The target is a DUF4286 domain-containing protein from Bacteroidota, and the sequence studied may represent only one domain of it.

Target sequence: MIIYNVTIQVDWSIHEDWLQWMNSVHIPETLNTGMFTHHRLVRLLEVEETDGPTYAVQYFTPTVFNYHQFKDNFSGYIRQKEIENWGDKMISFATVMQVVDEV

The site spans a helical face (G76, R79, Q80, I83, E84), a stretch of strands (T7 to Q9 and M90 to A94), and the loop residues D51, G87 and D88. The binder is a nanobody of 120 residues, numbered sequentially along its chain rather than by an antibody convention.

Starting design: QVQLQESGGGLVQPGGSLRLSCTASESIDSDAIVGWYRQISGKERELVARIFLGVDKTDYSDSVKGRFTITRDNTKNTVYLQMNSLKRGDTAVYYCNARWLDPKGLYDIWGQGTQVTVSS

Predicted starting complex, target first:
Amino acid sequence: MIIYNVTIQVDWSIHEDWLQWMNSVHIPETLNTGMFTHHRLVRLLEVEETDGPTYAVQYFTPTVFNYHQFKDNFSGYIRQKEIENWGDKMISFATVMQVVDEV
Amino acid sequence: QVQLQESGGGLVQPGGSLRLSCTASESIDSDAIVGWYRQISGKERELVARIFLGVDKTDYSDSVKGRFTITRDNTKNTVYLQMNSLKRGDTAVYYCNARWLDPKGLYDIWGQGTQVTVSS
Repeated sequence: MIIYNVTIQVDWSIHEDWLQWMNSVHIPETLNTGMFTHHRLVRLLEVEETDGPTYAVQYFTPTVFNYHQFKDNFSGYIRQKEIENWGDKMISFATVMQVVDEV
Repeated sequence: QVQLQESGGGLVQPGGSLRLSCTASESIDSDAIVGWYRQISGKERELVARIFLGVDKTDYSDSVKGRFTITRDNTKNTVYLQMNSLKRGDTAVYYCNARWLDPKGLYDIWGQGTQVTVSS
């Protein structure tokens, strides 16, 4: 199991609108690529929030091949839409992880 | 620590051109937002141009659209501002800014500035 994790800080000024857009637009669009089976959206606790809250969205896929297909064919235009909507009021980084154990 | 160094400022006549450079002391995040800001004497710092490195998207303030161009050279860790058709109102200190997020947190780094003076 592979996790494509995106950690995102959002400006307080866009927080509620961004969260609604994440749930209604961005996450469905990412899942509709067919590369991921499901997602998890979490808010980071115990972090500095002066400039805004921090979230992580995790997308799950059985193979690294599906992640590479997403990266090569979809991630660019999805990222461009993020920037068109939110500019510099959201900022993020991604981490690709493999599940090594779970209960 | 990452440092930004601006260069290329100076004195130029109206209608002239300058190219500013912003060089990072080490490679920065490939998804960083790099921008040029200016401070006109007696005013607050304002955005001039920015580039979203991850997607190569650029934004310009209305006052510089069509005259200024922001570009990058990843091999030199450098972002440029080409300033054409300079006006007296472009006289300011120009600052470079880089912002990114990584596991250590948010980075928001400023250079010390370079003076641009447009005068006959």

At the outset, binder residues I33 (CDR1), R50 (CDR2) and R99 (CDR3) gather around target D88. The binder's F52, V55 and K57 in CDR2 lie along the helical face, while L101, P103 and L106 in CDR3 cover the strands. Each round mutates the incumbent, the best design so far, and is judged against it. All structures and changes in binding described here are computed, and none has been measured.

The first round tests R50G, at a binder arginine that rests against target D88 and forms a salt bridge with it. Once this mutation is made, the predicted interaction is severely undermined, and the starting design stays. The variant has no reliably modelled placement on the target. Glycine removes the whole side chain and loosens the backbone, which may destabilise the base of CDR2.

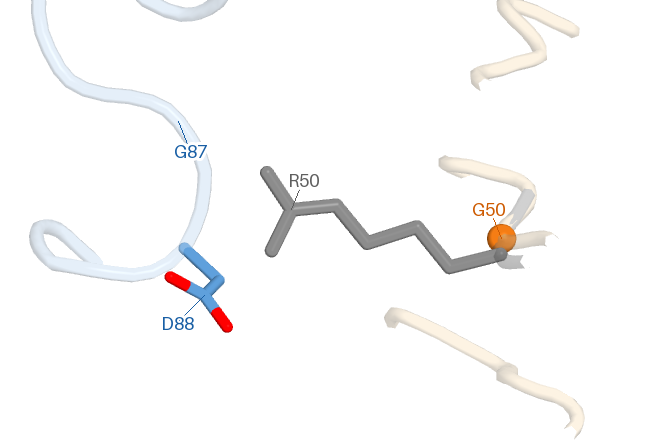
R50G beside target G87 and D88, with the old side chain in gray, the new one in orange and target residues in blue. Dashes in these pictures mark polar contacts in a single prediction; the text counts only contacts that most of the models share.

Round two makes I33Y in CDR1, where the isoleucine also lies against target D88. Under this variant, interaction is predicted to be disfavoured, and it is set aside. The tyrosine keeps the D88 contact and hydrogen-bonds to the backbone of target G87, while binder D31 and F52 engage target R79. However, F52 leaves G87, and binder R99 loses its salt bridge to D88. The larger ring probably disturbs the arrangement around that aspartate.

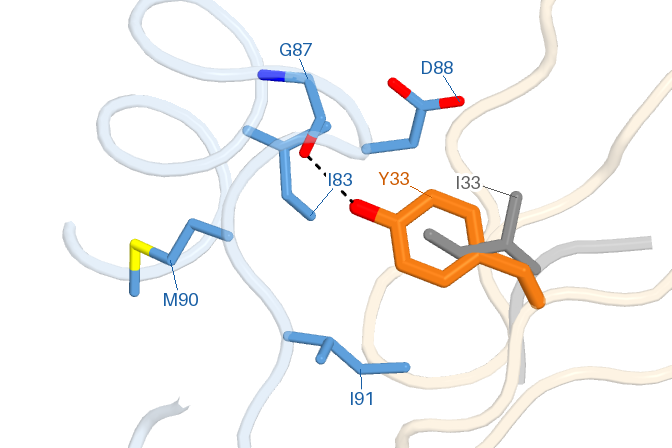
I33Y with target I83, G87, D88, M90 and I91.

Round three combines D29L+L101V+D102T. In the binder, D29 has no lasting target contact, L101 sits on target T7, I8, I91, S92 and F93, and D102 only grazes F93. Together the mutations sharply lower predicted affinity and are discarded. No dependable complex emerges. The shortened side chain at 101 is the natural suspect, though this round cannot separate the three changes.

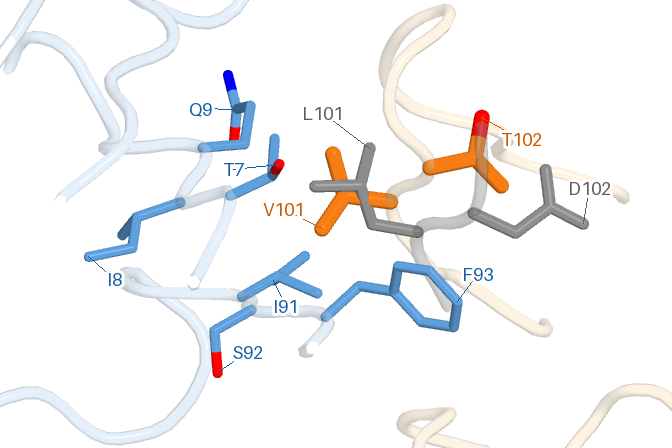
L101V and D102T with target T7, I8, Q9, I91, S92 and F93.

Round four takes L101V alone, at the leucine lying across the target's strands. In the predicted comparison, the incumbent holds a large advantage. Again the binder cannot be placed with confidence, so this mutation would suffice to explain the previous result. Valine is hydrophobic but shorter, and branches next to the backbone, so it probably cannot reach the surface that leucine covers.

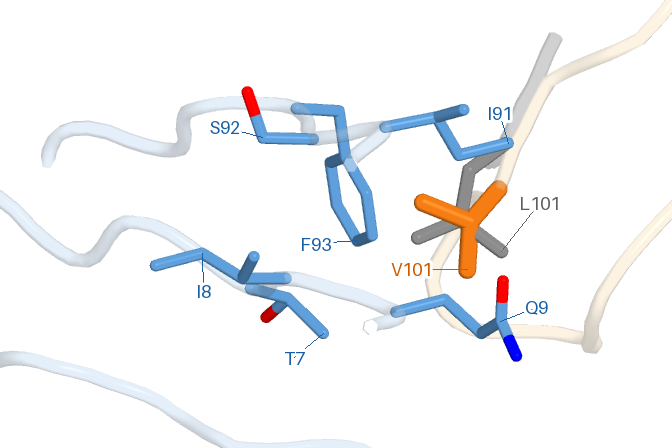
L101V with target T7, I8, Q9, I91, S92 and F93.

Round five introduces D31E+F52Y. Binder D31 makes marginal contact with target R79, and F52 lies on I83 and G87. As modelled, the mutant looks like an improvement, and it becomes the incumbent. E31 still only brushes R79, whereas Y52 retains the ring's contacts and adds a hydrogen bond to the backbone of target D88. That bond is a plausible source of the gain, although neither mutation is tested alone.

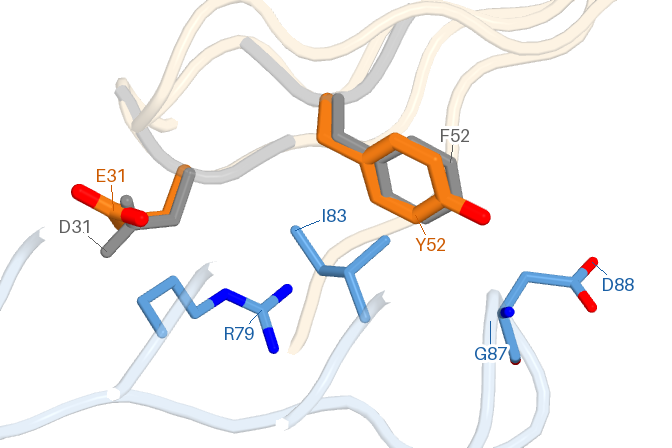
F52Y and D31E with target R79, I83, G87 and D88.

Round six places D102Y at the CDR3 aspartate that skims target F93. On this prediction, binding would be much weaker, so the incumbent stands. The tyrosine does settle against F93, and binder R99 gains contact with target I91. Yet Y52 loses its hydrogen bond, V55 parts from target Q80, and L106 leaves I91. Accommodating the ring seems to shift the binder at the expense of contacts elsewhere.

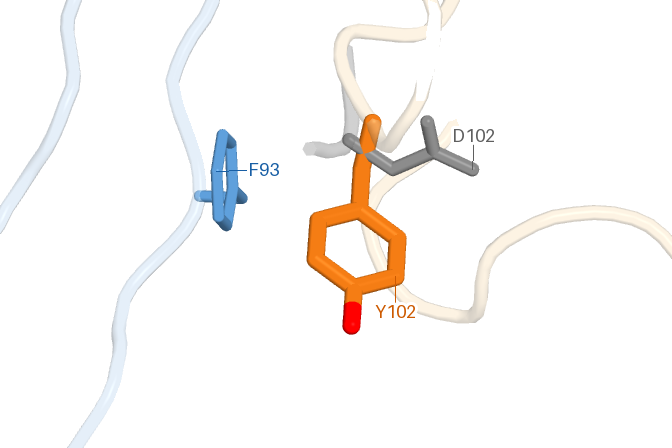
D102Y with target F93.

Round seven tests I33L, exchanging the isoleucine against target D88 for its isomer. With this mutation, the modelled interaction is greatly weakened, and I33 is retained. Leucine still touches D88, but the salt bridge from binder R99 disappears, as it does with tyrosine. The particular shape of isoleucine may help hold R99 and D88 together.

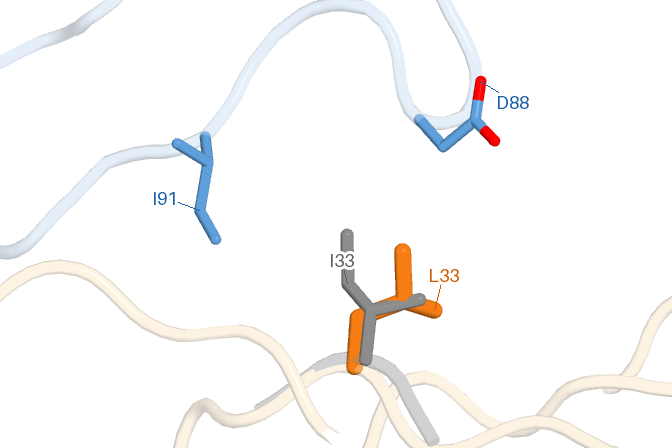
I33L with target D88 and I91.

Round eight pairs R50Y+L106H, replacing the binder arginine bridged to target D88 and a CDR3 leucine that, in the incumbent, contacts target D51 and I91. Interaction is expected to be strongly disfavoured, and the pair is dropped. The prediction yields no settled pose. Crowding near D88 or a more polar side chain against I91 could each contribute.

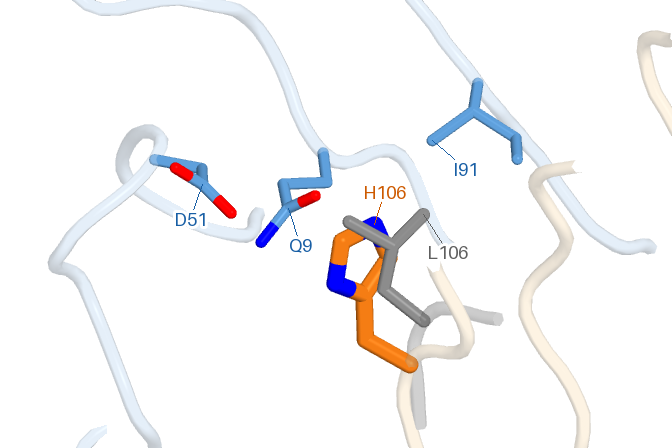
L106H with target Q9, D51 and I91.

Round nine alters CDR2 with Y52F+V55S+K57R. Binder Y52 contacts target I83 and G87 and bonds to the D88 backbone, V55 meets R79 and Q80, and K57 lies on I83. The combination cuts predicted affinity steeply and is not kept. With no trustworthy pose, the cause remains open. Phenylalanine lacks the bonding hydroxyl, but the starting design docks with it, which suggests that the changes at 55 or 57 contribute.

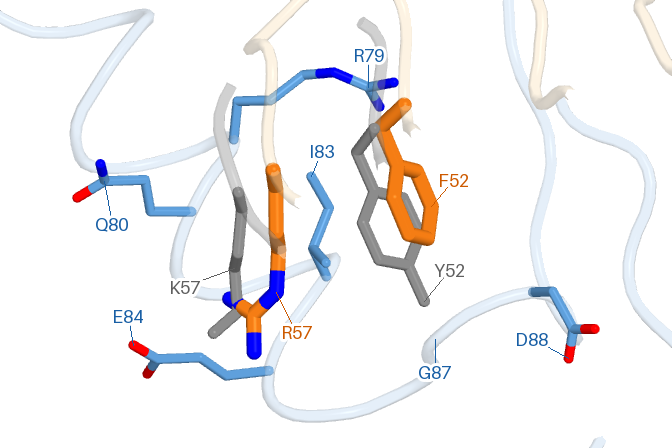
Y52F and K57R with target R79, Q80, I83, E84, G87 and D88.

Round ten returns to the binder arginine paired with target D88, this time as R50T. Against the incumbent, predicted binding is about tied, and the arginine stays. Threonine makes no sustained target contact, while binder I33 gains one with target I91. The salt bridge from position 50 therefore appears dispensable in this background. Threonine, which suits a strand, may preserve local structure that glycine does not.

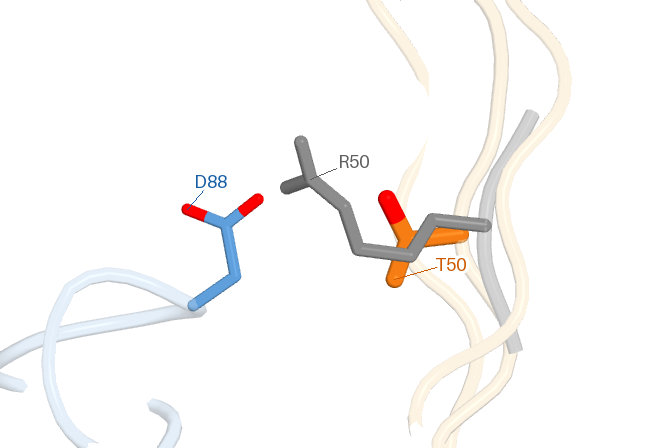
R50T with target D88.

Round eleven makes I33D+Y52L, at the binder isoleucine touching target D88 and the tyrosine spanning I83, G87 and the D88 backbone. The mutant looks like a long step backward in predicted binding and is rejected. Its position on the target is unresolved. Aspartate would bring a negative charge close to D88, and leucine lacks both ring and hydroxyl, so either could be responsible.

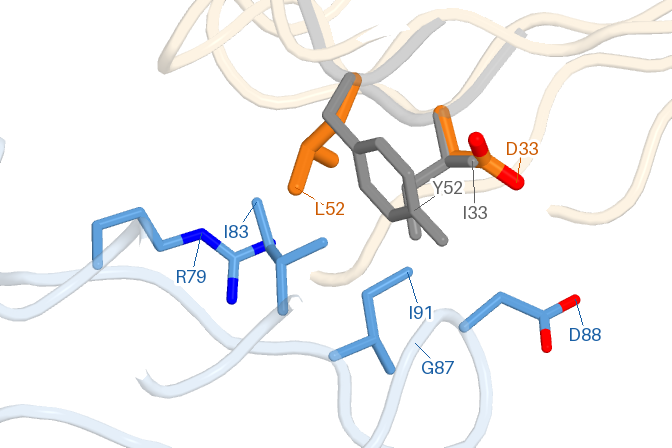
Y52L and I33D, laid onto the incumbent's pose, with target R79, I83, G87, D88 and I91.

Round twelve combines K57I+D102Q+L106D. These binder positions respectively lie on target I83, graze F93, and contact D51 and I91. The calculation indicates far weaker binding, leaving the incumbent in place. No credible docked structure is obtained. An aspartate at 106 would face both the like-charged D51 and the nonpolar I91, a poor match in principle, but its effect is not isolated.

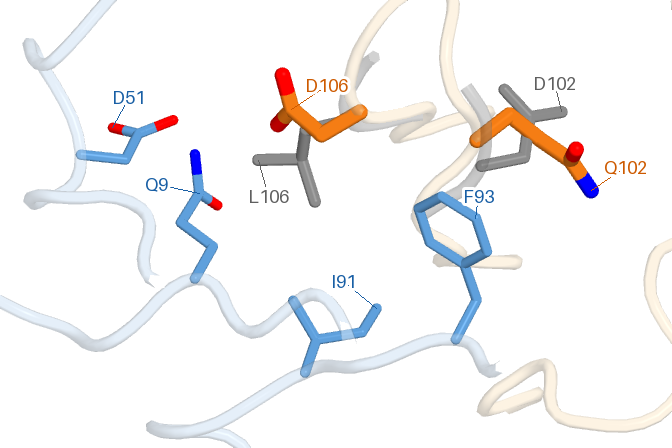
L106D and D102Q with target Q9, D51, I91 and F93.

Round thirteen examines R50Y by itself, again replacing the arginine bridged to target D88. Once it is made, the predicted interaction is heavily undermined, and the incumbent remains. Y50 lies against target G87 and D88, binder Y37 hydrogen-bonds to D88, and I33 moves from D88 to I91. Binder Y52 switches its backbone bond from D88 to G87, and V55 loses Q80. Since threonine is tolerated, rearrangement by the bulky ring is a likelier cause than the missing charge. This mutation could also account for round eight, leaving L106H unjudged.

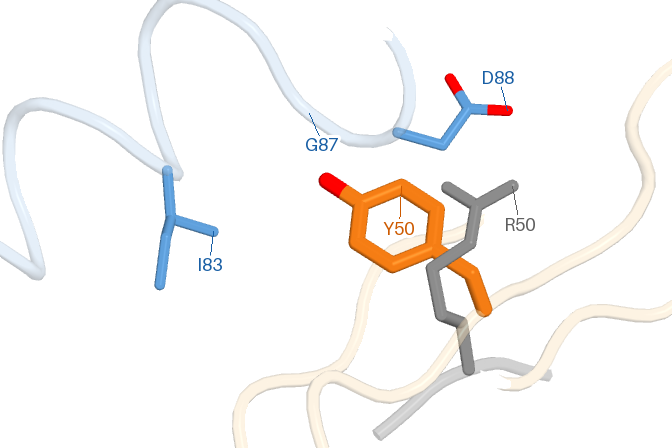
R50Y with target I83, G87 and D88.

Round fourteen introduces G54V, at a CDR2 glycine with no persistent target contact. Under this variant, interaction is predicted to be favoured, and it becomes the incumbent. The valine only lightly touches target R79 and I83, but binder E31 now forms a salt bridge with R79, while V55 gives up Q80. The benefit may be indirect, with valine restraining the loop in a way that helps the charged pair meet.

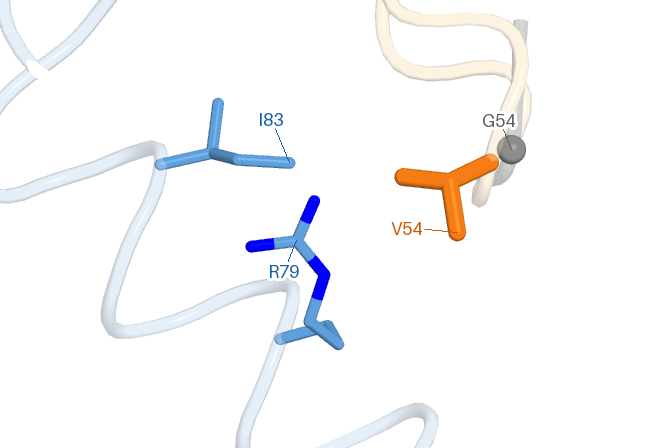
G54V with target R79 and I83.

Round fifteen tests D102S, at the binder aspartate on the fringe of target F93. The mutation leaves predicted affinity essentially unchanged and is not adopted in this round. Serine grazes F93 just as aspartate does. The charge thus seems unimportant, and the contrast with tyrosine suggests that small size matters more.

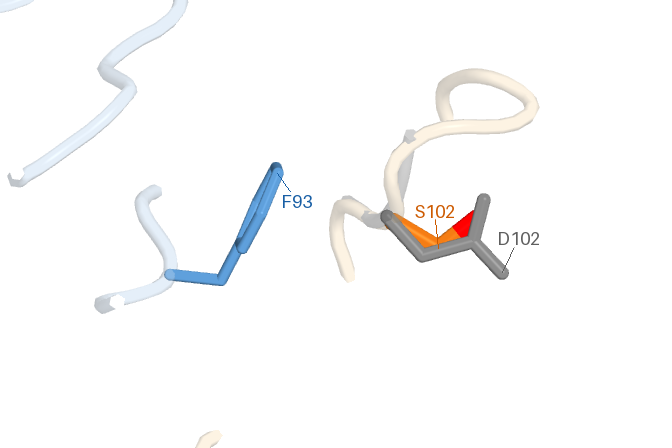
D102S with target F93.

Round sixteen makes K57L, where the binder lysine now contacts target I83 and E84. The predicted comparison is roughly a draw, so the incumbent is kept. Leucine holds I83 but not E84, and binder L106 loses target D51. A nonpolar side chain apparently substitutes adequately for the hydrocarbon portion of lysine.

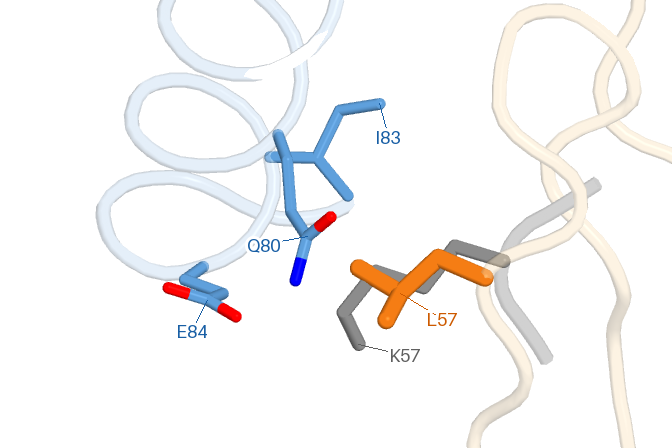
K57L with target Q80, I83 and E84.

Round seventeen combines D29S+K57M+D102S. Binder D29 has no regular target partner, K57 lies on target I83 and E84, and D102 brushes F93. The mutant looks like an improvement in predicted binding and becomes the incumbent. M57 rests on target Q80 and I83, and binder E31 gains a hydrogen bond to the backbone of A94, while the serines behave much like the aspartates they replace. Flexible methionine may fit the helical face well. D102S alone is neutral, which points toward K57M, D29S or the combination, without deciding among them.

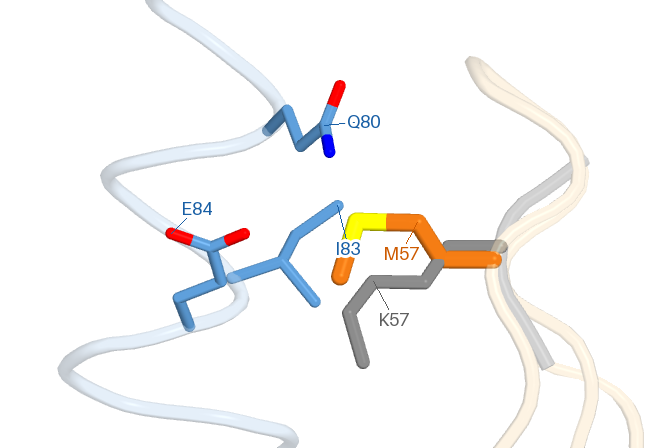
K57M with target Q80, I83 and E84.

The best design overall carries D29S+D31E+F52Y+G54V+K57M+D102S. Its interface is modelled with confidence, and its predicted binding is far better than that of the starting design.

Final design: QVQLQESGGGLVQPGGSLRLSCTASESISSEAIVGWYRQISGKERELVARIYLVVDMTDYSDSVKGRFTITRDNTKNTVYLQMNSLKRGDTAVYYCNARWLSPKGLYDIWGQGTQVTVSS

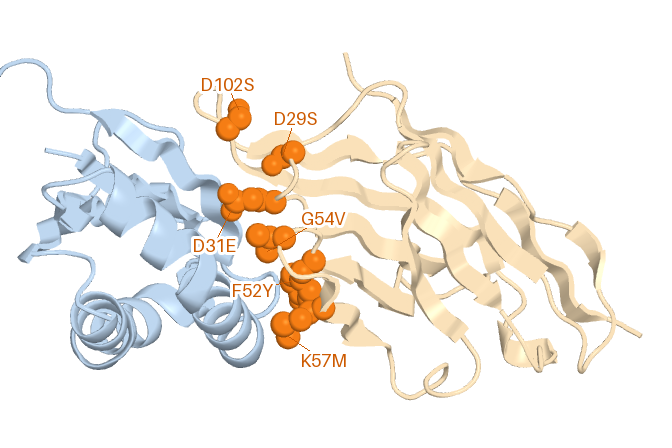
The whole final complex, with the target in pale blue, the binder in pale orange and side chains that differ from the start as orange spheres.

The predictions favour a binder that holds three parts of this target together. On the strands, they favour leucine at binder position 101, reaching across T7 to Q9 and I91 to F93, accompanied by P103 on F93 and L106 on D51 and I91. Around target D88, they favour isoleucine at 33, arginine at 99 for the salt bridge, and tyrosine at 52 bonding to the backbone, while position 50 accepts arginine or threonine. On the helical face, the favoured design pairs E31 with target R79, has valines at 54 and 55, and lays methionine at 57 against Q80 and I83, although of these only V54 is shown to help on its own.

The predictions disfavour shortening L101 to valine, reshaping I33, placing glycine or tyrosine at 50, and putting a large ring at 102, where a small polar residue suffices. Negative charges facing target D88 or D51 are also suspect, though they are tested only in combinations. In these models, a new contact is seldom worth having if it displaces those around D88.